Biochemist: A lysine on a target loop meets three antibody aspartates and a tryptophan. The target is an EF-Tu-like domain-containing protein, and the binder an Fv, numbered sequentially along each chain.

Target: MEEKIGEVTHYFGHIPAGIFKLAGTLKRGDKVHVKGATTDFTQEITSMQVDHKNVEEGKKGDEVGVEIDQKVRDGDEVFLVTQ

Starting Fv: VH: DVQLQESGPSLVKPSQTLSLTCSVTGDSVTDDDYSWIRKFPGNRLEYMGYVNDKGNTNYNPSLKSRISITRDTSKNQYYLDLNSVTTEDTATYYCANLAWGYWGQGTLVTVSA VL: DIVLTQSPATLSVTPGNSVSLSCRASQSIDRRLHWYQQKSHESPRLLIKFASKLLSGIPSRFSGSGSGTDFTLSINSVETEDFGMYFCQQNQQLPLTFGGGTKLEIK

Predicted structure:
């Protein structure tokens, strides 16, 4: 069961990290499915930052930095995976 | 699958510019950060710099005035130029995508008169 | 620059035994510590990202732990193909830096 909760707005390859612009709540430990033209993978959120500070939760409207398991591209969609 | 391969001279004279090419297949140089790393005799690894997906560069301050990393997106290649080399630049040079663990095979460059 | 100090410089082990390799950072790098293996005449092979995330295709006998300044790579039941050099690398701060390496060799 998946609900769209955001979109990738930037990729930092040297980390690697993606910036997710959130349309819903994302918590550390949540599982997300990232989908796009060249992107299709699922990962747990193990690190999340807002304004360079570690946070336990990102809310609608936040831009959160997330360490990513696979390469993402601007415009990829982010879905929250729930039981 | 992403593959990287270094090419260029194996011998360069002191004071010359060391120029290497990395050919990338399986990904575009405009889609990730691509780095140059070198390994000295004695197994010390050194980050030299990268070019990012937008074409912007970051260089190790230890090399700052001597290094240039450029790319040709139509050939899907990126390049290393290291100016004014000395024998202490003798090393195996790797091109790499560090984020995802893709490395070329490495090319030994010897700087010798 | 962030200095990564690996110890020991050389570690001799009989196949079947387990080992731990240390990497210590000169300042906190959170979990931005990555482990590579390099065998003779080969390119570095990425084993672990972000201290503990094992890459696909890497045997489960490899594991990583630590955060802040102290990090460990563990190999349970060392196999003969595991002998070679091991490097840690940080990407918390530019320039990116590597540790000096640990040589894992047969006892």
């Amino acid at each position: 069961m998946e609900e769209k909760i955001g979109e990738v707005t930037h990729y930092f390859g040297h980390i690697p990290a993606g910036i997710f612009k959130l349309a819903g709540t994302l918590k550390r430990g949540d599982k997300v499915h990232v989908k796009g033209a060249t992107t299709d993978f699922t990962q747990e959120i193990t690190s999340m930052q807002v304004d360079h500070k570690n946070v336990e939760e990102g809310k609608k409207g936040d831009e959160v930095g997330v360490e990513i398991d696979q390469k993402v591209r601007d415009g990829d969609e982010v879905f929250l995976v729930t039981q | 699958d992403v593959q990287l391969q270094e090419s260029g001279p194996s011998l360069v004279k002191p004071s010359q510019t060391l120029s290497l090419t990395c050919s990338v297949t399986g990904d575009s140089v405009t889609d990730d950060d691509y780095s140059w790393i070198r390994k000295f005799p004695g197994n010390r690894l050194e980050y030299m710099g990268y070019v990012n997906d937008k074409g912007n560069t970051n260089y190790n301050p230890s090399l700052k005035s001597r290094i240039s990393i450029t790319r040709d997106t139509s050939k899907n290649q990126y390049y290393l130029d290291l100016n004014s080399v000395t024998t202490e630049d003798t090393a195996t040079y790797y091109c790499a995508n560090l984020a995802w663990g893709y490395w070329g095979q490495g090319t030994l460059v010897t700087v010798s008169a | 620059d962030i200095v990564l100090t690996q110890s020991p410089a050389t570690l001799s082990v009989t196949p079947g035994n387990s080992v731990s390799l240390s990497c210590r950072a000169s300042q906190s790098i959170d979990r931005r510590l990555h482990w590579y293996q390099q065998k003779s005449h080969e390119s570095p092979r990425l084993l672990i990202k972000f201290a503990s995330k094992l890459l696909s295709g890497i045997p489960s006998r490899f594991s990583g732990s630590g955060s802040g300044t102290d990090f460990t790579l563990s190999i349970n039941s060392v196999e003969t193909e595991d002998f070679g050099m091991y490097f840690c690398q940080q990407n918390q701060q530019l320039p990116l830096t590597f540790g000096g390496g640990t040589k894992l060799e047969i006892k």

Structural biologist: Every structure and binding effect here is computed rather than measured, and may be mistaken. Each design is compared with the template, the best so far.

Biochemist: VH Asp27 and VL Lys53 form salt bridges with target Lys71 and Asp69, respectively. Does binding survive Asp27 to Leu with Lys53 to Arg?

Structural biologist: No, it is predicted to weaken sharply, with no reliable pose. Arginine keeps its charge, but leucine cannot pair with a lysine, which may be the cost.

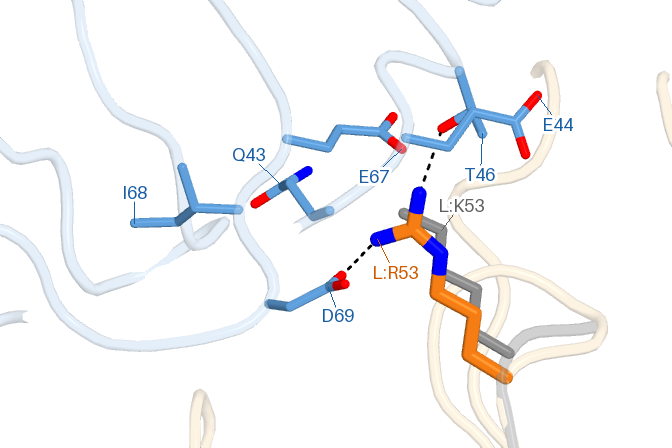
VL Lys53 to Arg near target Thr46 and Asp69, with the old side chain gray, the new orange and the target blue. The close-ups each come from a single predicted structure, whose polar contacts are dashed; the text follows the consensus of the predictions, so the two can differ.

Biochemist: I need to match the template at least. Does VH Asp27 to Glu qualify, with VL Arg31 to Asn? That arginine grazes target Thr46 and Ser47.

Structural biologist: No, it falls short in the prediction, and its placement is uncertain. Glutamate keeps the charge, so reach may matter, or the arginine may.

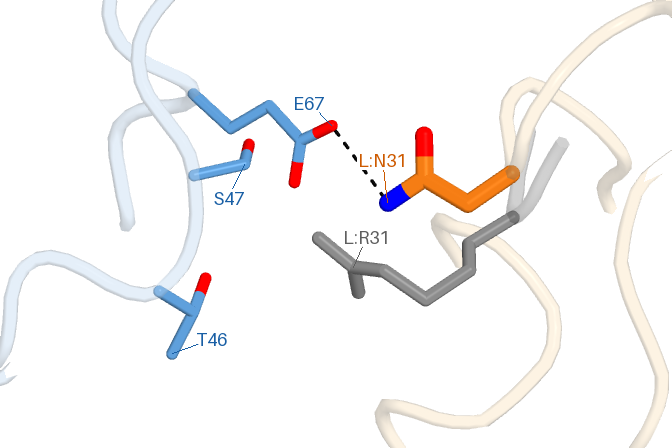
VL Arg31 to Asn near target Thr46 and Ser47.

Biochemist: At those same positions, VH Asp27 to Gln with VL Arg31 to Tyr: keep, cut or indifferent?

Structural biologist: Cut; predicted binding worsens and the pose is unresolved. Neutral glutamine cannot form the Lys71 salt bridge, though either mutation could be responsible.

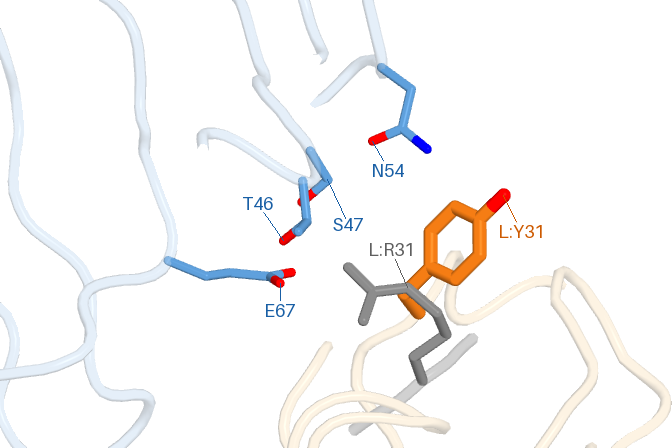
VL Arg31 to Tyr near target Thr46, Ser47 and Glu67.

Biochemist: VL Asp30 brushes target Asn54, while VL Arg32 lies against Ile15 and pairs with Glu67. Would Asp30 to Gly with Arg32 to Lys hold more firmly?

Structural biologist: Less firmly, by prediction, with no dependable geometry. Lysine lacks arginine's flat, multipronged head, and glycine may loosen the loop.

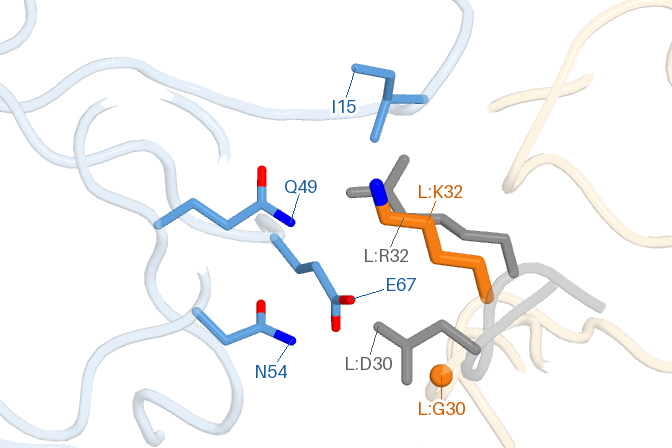
VL Arg32 to Lys and Asp30 to Gly near target Ile15, Asn54 and Glu67.

Biochemist: VL Phe50 covers target Ile15, Pro16 and Glu67. Is Phe50 to His, with the Lys71 partner VH Asp27 to Trp, an improvement or a liability?

Structural biologist: A predicted liability, without a settled pose. A salt bridge is forfeited, and a smaller, polar ring probably suits that greasy patch less well.

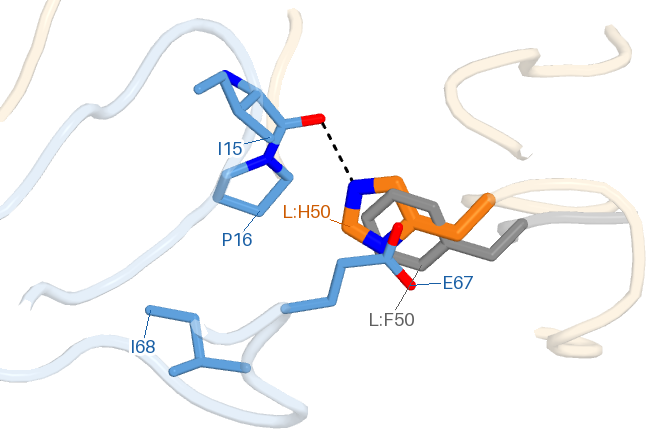
VL Phe50 to His near target Ile15, Pro16 and Glu67.

Biochemist: VH Asp31 pairs with target Arg73 and hydrogen-bonds to Lys71 through the backbone; VH Asp33 contacts Gly13 and bonds to His14. Does binding withstand Asp31 to Tyr with Asp33 to Asn?

Structural biologist: No, it weakens in the model. Two charges disappear, but without a trustworthy structure I cannot apportion blame.

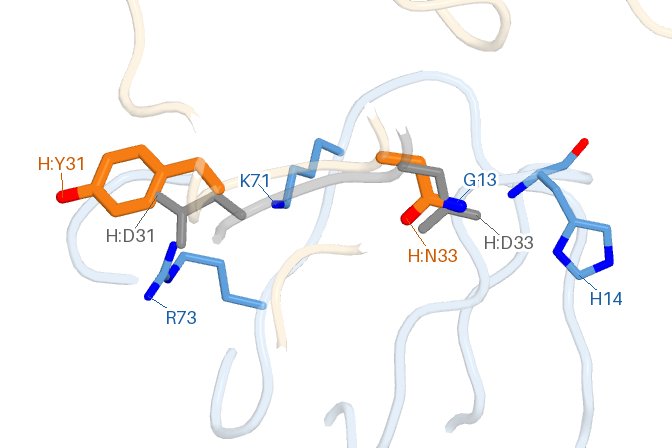
VH Asp31 to Tyr and Asp33 to Asn near target Gly13, His14 and Arg73.

Biochemist: Now VH Asp31 to Tyr, beside target Arg73, comes with VH Asp53 to Tyr, which replaces a residue with no steady contact. Does that clear the bar?

Structural biologist: Yes, predicted binding far surpasses the template's, and this becomes the new template. Tyr31 loses the salt bridge but keeps the backbone bond and still rests on Arg73. Tyr53 packs against target His10, Tyr11 and Asp74, hydrogen-bonding to His10, Asp74 and the Tyr11 backbone. That new patch plausibly outweighs two lost hydrogen bonds to His14, although neither mutation is tested alone.

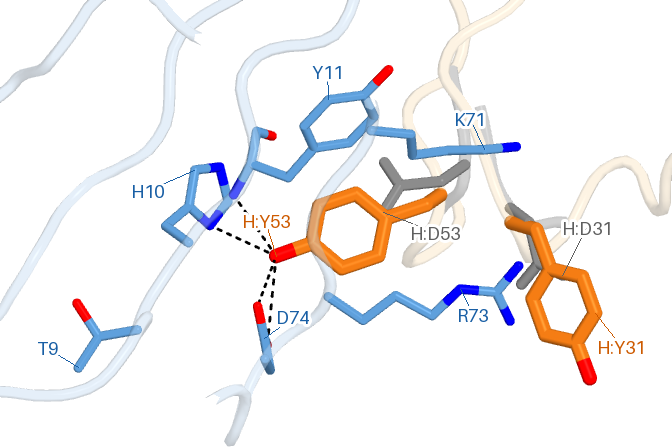
VH Asp31 to Tyr and Asp53 to Tyr near target His10, Tyr11, Arg73 and Asp74.

Biochemist: What is your call on changing that VH Tyr53 to Trp, with VL Leu96, which touches target His14, to Phe?

Structural biologist: Cut; computed binding is much worse. Phe96 still touches His14. Trp53 keeps the Tyr11 backbone bond but loses His10 and the hydrogen bond to Asp74, perhaps for want of a hydroxyl. VH Lys54 also loses its salt bridge to Asp74.

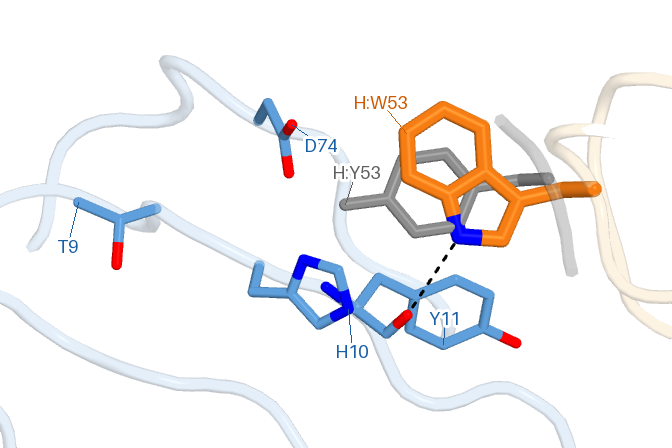
VH Tyr53 to Trp near target His10, Tyr11 and Asp74.

Biochemist: VH Tyr50 leans on target His14. Would Tyr50 to Ile, with VH Tyr53 to Phe at the His10 patch, tighten the grip?

Structural biologist: No, the predicted grip is far looser, and no convincing pose emerges. Phenylalanine cannot make the hydroxyl's bonds, but losing the ring beside His14 could also hurt.

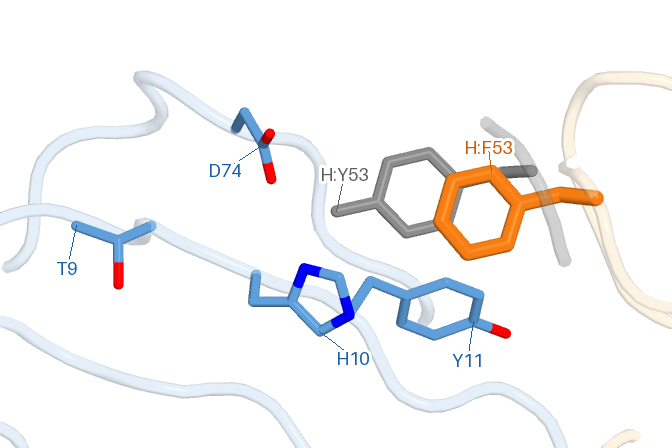
VH Tyr53 to Phe near target His10, Tyr11 and Asp74.

Biochemist: VL Asn91 touches target Ile15 and bonds to its backbone. Does Asn91 to Leu help or hurt, alongside VH Tyr53 to Leu at the same patch?

Structural biologist: It is predicted to hurt badly. Leu91 keeps the packing without the bond, and Leu53 only skims Tyr11. Both sites seem to need a polar group.

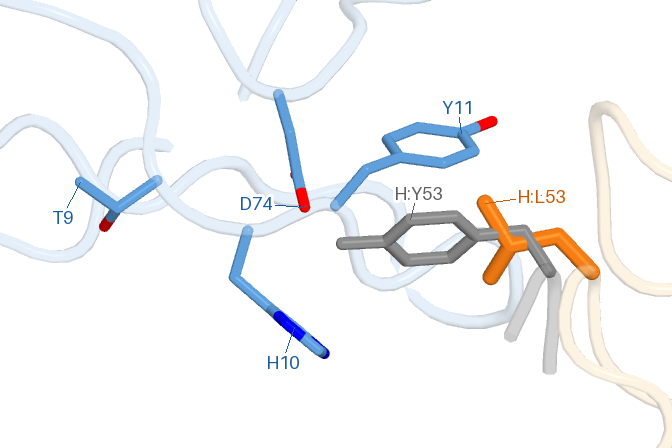
VH Tyr53 to Leu near target His10, Tyr11 and Asp74.

Biochemist: VH Asp32 hydrogen-bonds to target Tyr11 and pairs with Lys71. Does binding survive Asp32 to Thr with VL Phe50 to Leu, over Ile15 and Pro16?

Structural biologist: No, modelled binding drops steeply and the pose is unclear. Threonine has no charge for Lys71, and leucine probably covers less than the ring.

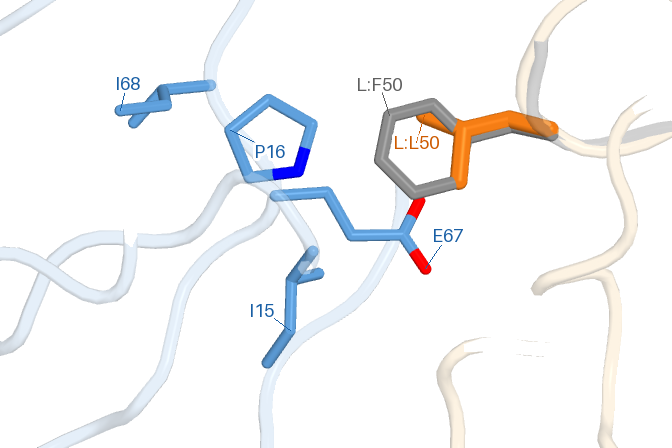
VL Phe50 to Leu, laid onto the earlier design's pose, near target Ile15 and Pro16.

Biochemist: VH Lys54 pairs with target Asp74, and VL Asn91 bonds to the Ile15 backbone. Does Lys54 to Glu with Asn91 to Ser measure up?

Structural biologist: Yes, it beats the template in the prediction and replaces it. The smaller Ser91 keeps both bond and packing, and VH Trp100 regains contact with target Ile68. Glu54 puts like charges together beside Asp74, so the contacts do not fully explain the gain.

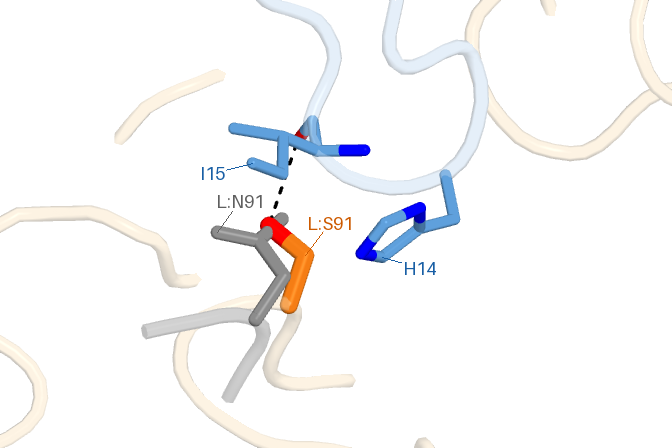
VL Asn91 to Ser near target His14 and Ile15.

Biochemist: Keep or cut VH Asp32 to Ser with VL Leu96 to Phe? The originals meet target Tyr11 and Lys71, and His14, respectively.

Structural biologist: Cut; predicted binding falls a long way, with no credible pose. Serine can hydrogen-bond but cannot balance Lys71, and phenylalanine might crowd His14.

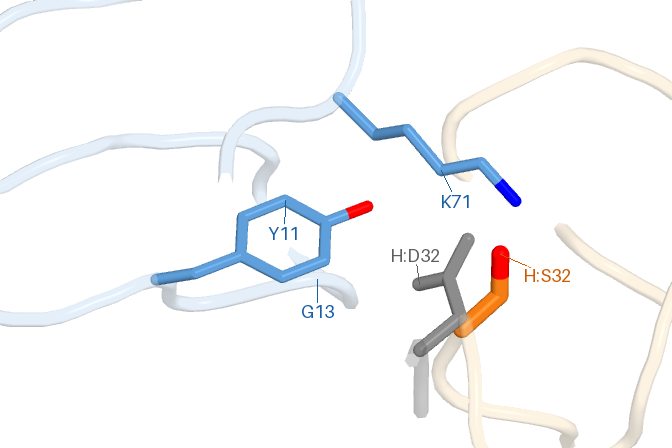
VH Asp32 to Ser near target Tyr11 and Lys71.

Biochemist: Would VH Asp32 to Val, beside Tyr11 and Lys71, hold more firmly with VL Ser91 back to Asn at Ile15?

Structural biologist: Much less firmly, the model suggests, and it cannot place the antibody reliably. Earlier templates accommodate Asn91, so suspicion falls on valine, which offers neither charge nor side-chain hydrogen bonds.

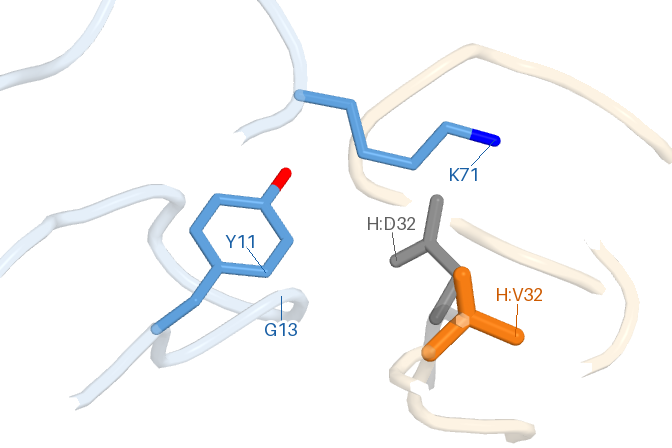
VH Asp32 to Val near target Tyr11 and Lys71.

Biochemist: VH Asp33 now bonds to the target's Gly13 backbone. Is Asp33 to Gln an asset or a liability, with VL Phe50 to Glu over Ile15, Pro16 and Glu67?

Structural biologist: A severe predicted liability, with the arrangement in doubt. Glutamate would bring charge onto a hydrophobic patch beside another acid, and glutamine may be too long.

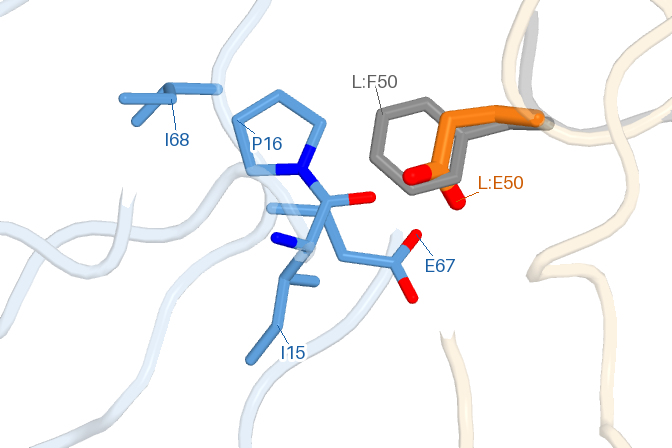
VL Phe50 to Glu, laid onto the earlier design's pose, near target Ile15, Pro16 and Glu67.

Biochemist: VH Tyr31 rests on target Arg73, and VH Tyr53 spans His10, Tyr11 and Asp74. Does binding stay intact with Tyr31 to Asp and Tyr53 to His?

Structural biologist: No, it is expected to weaken. Asp31 restores the Arg73 salt bridge, but His53 only packs against Tyr11, apparently too short to bridge the patch.

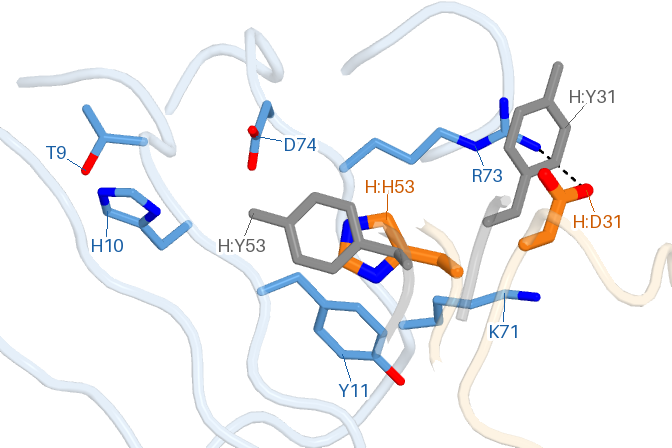
VH Tyr53 to His and Tyr31 to Asp near target His10, Tyr11, Arg73 and Asp74.

Biochemist: Which design comes out best?

Structural biologist: The one with VH Tyr31, Tyr53 and Glu54 and VL Ser91. It is predicted to bind far better than the start, with a confidently modelled interface.

Final Fv: VH: DVQLQESGPSLVKPSQTLSLTCSVTGDSVTYDDYSWIRKFPGNRLEYMGYVNYEGNTNYNPSLKSRISITRDTSKNQYYLDLNSVTTEDTATYYCANLAWGYWGQGTLVTVSA VL: DIVLTQSPATLSVTPGNSVSLSCRASQSIDRRLHWYQQKSHESPRLLIKFASKLLSGIPSRFSGSGSGTDFTLSINSVETEDFGMYFCQQSQQLPLTFGGGTKLEIK

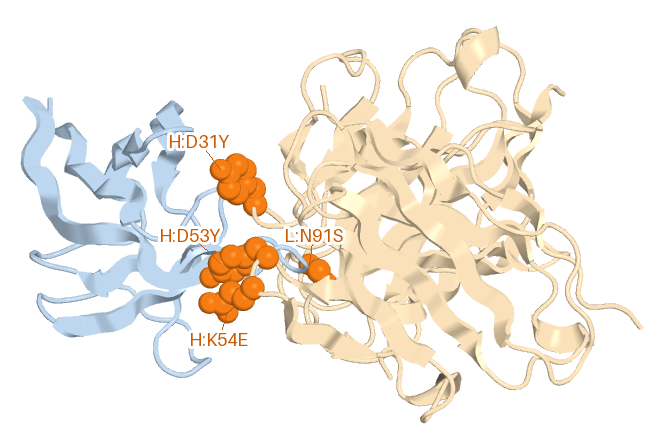
The final complex, with the target pale blue, the binder pale orange and side chains that differ from the start as orange spheres.

Biochemist: So what does this target want?

Structural biologist: The predictions favor aspartates at VH 27 and 32 for target Lys71, and tyrosine at VH 53, offering ring and hydroxyl to His10, Tyr11 and Asp74. Target Ile15 and Pro16 suit phenylalanine at VL 50, with a small polar VL 91 for the Ile15 backbone. VL Arg32 and Lys53 complement target Glu67 and Asp69, VH Asp33 and Tyr50 meet Gly13 and His14, and VH Trp100, never varied, spans Pro16 and Ile68 through Lys71.

Avoid neutralizing the Lys71 partners, replacing either VH Tyr53 or VL Phe50, or putting acid over Pro16. The salt bridges from VH 31 and 54 appear dispensable. Since the mutations all come in pairs, each preference remains an inference.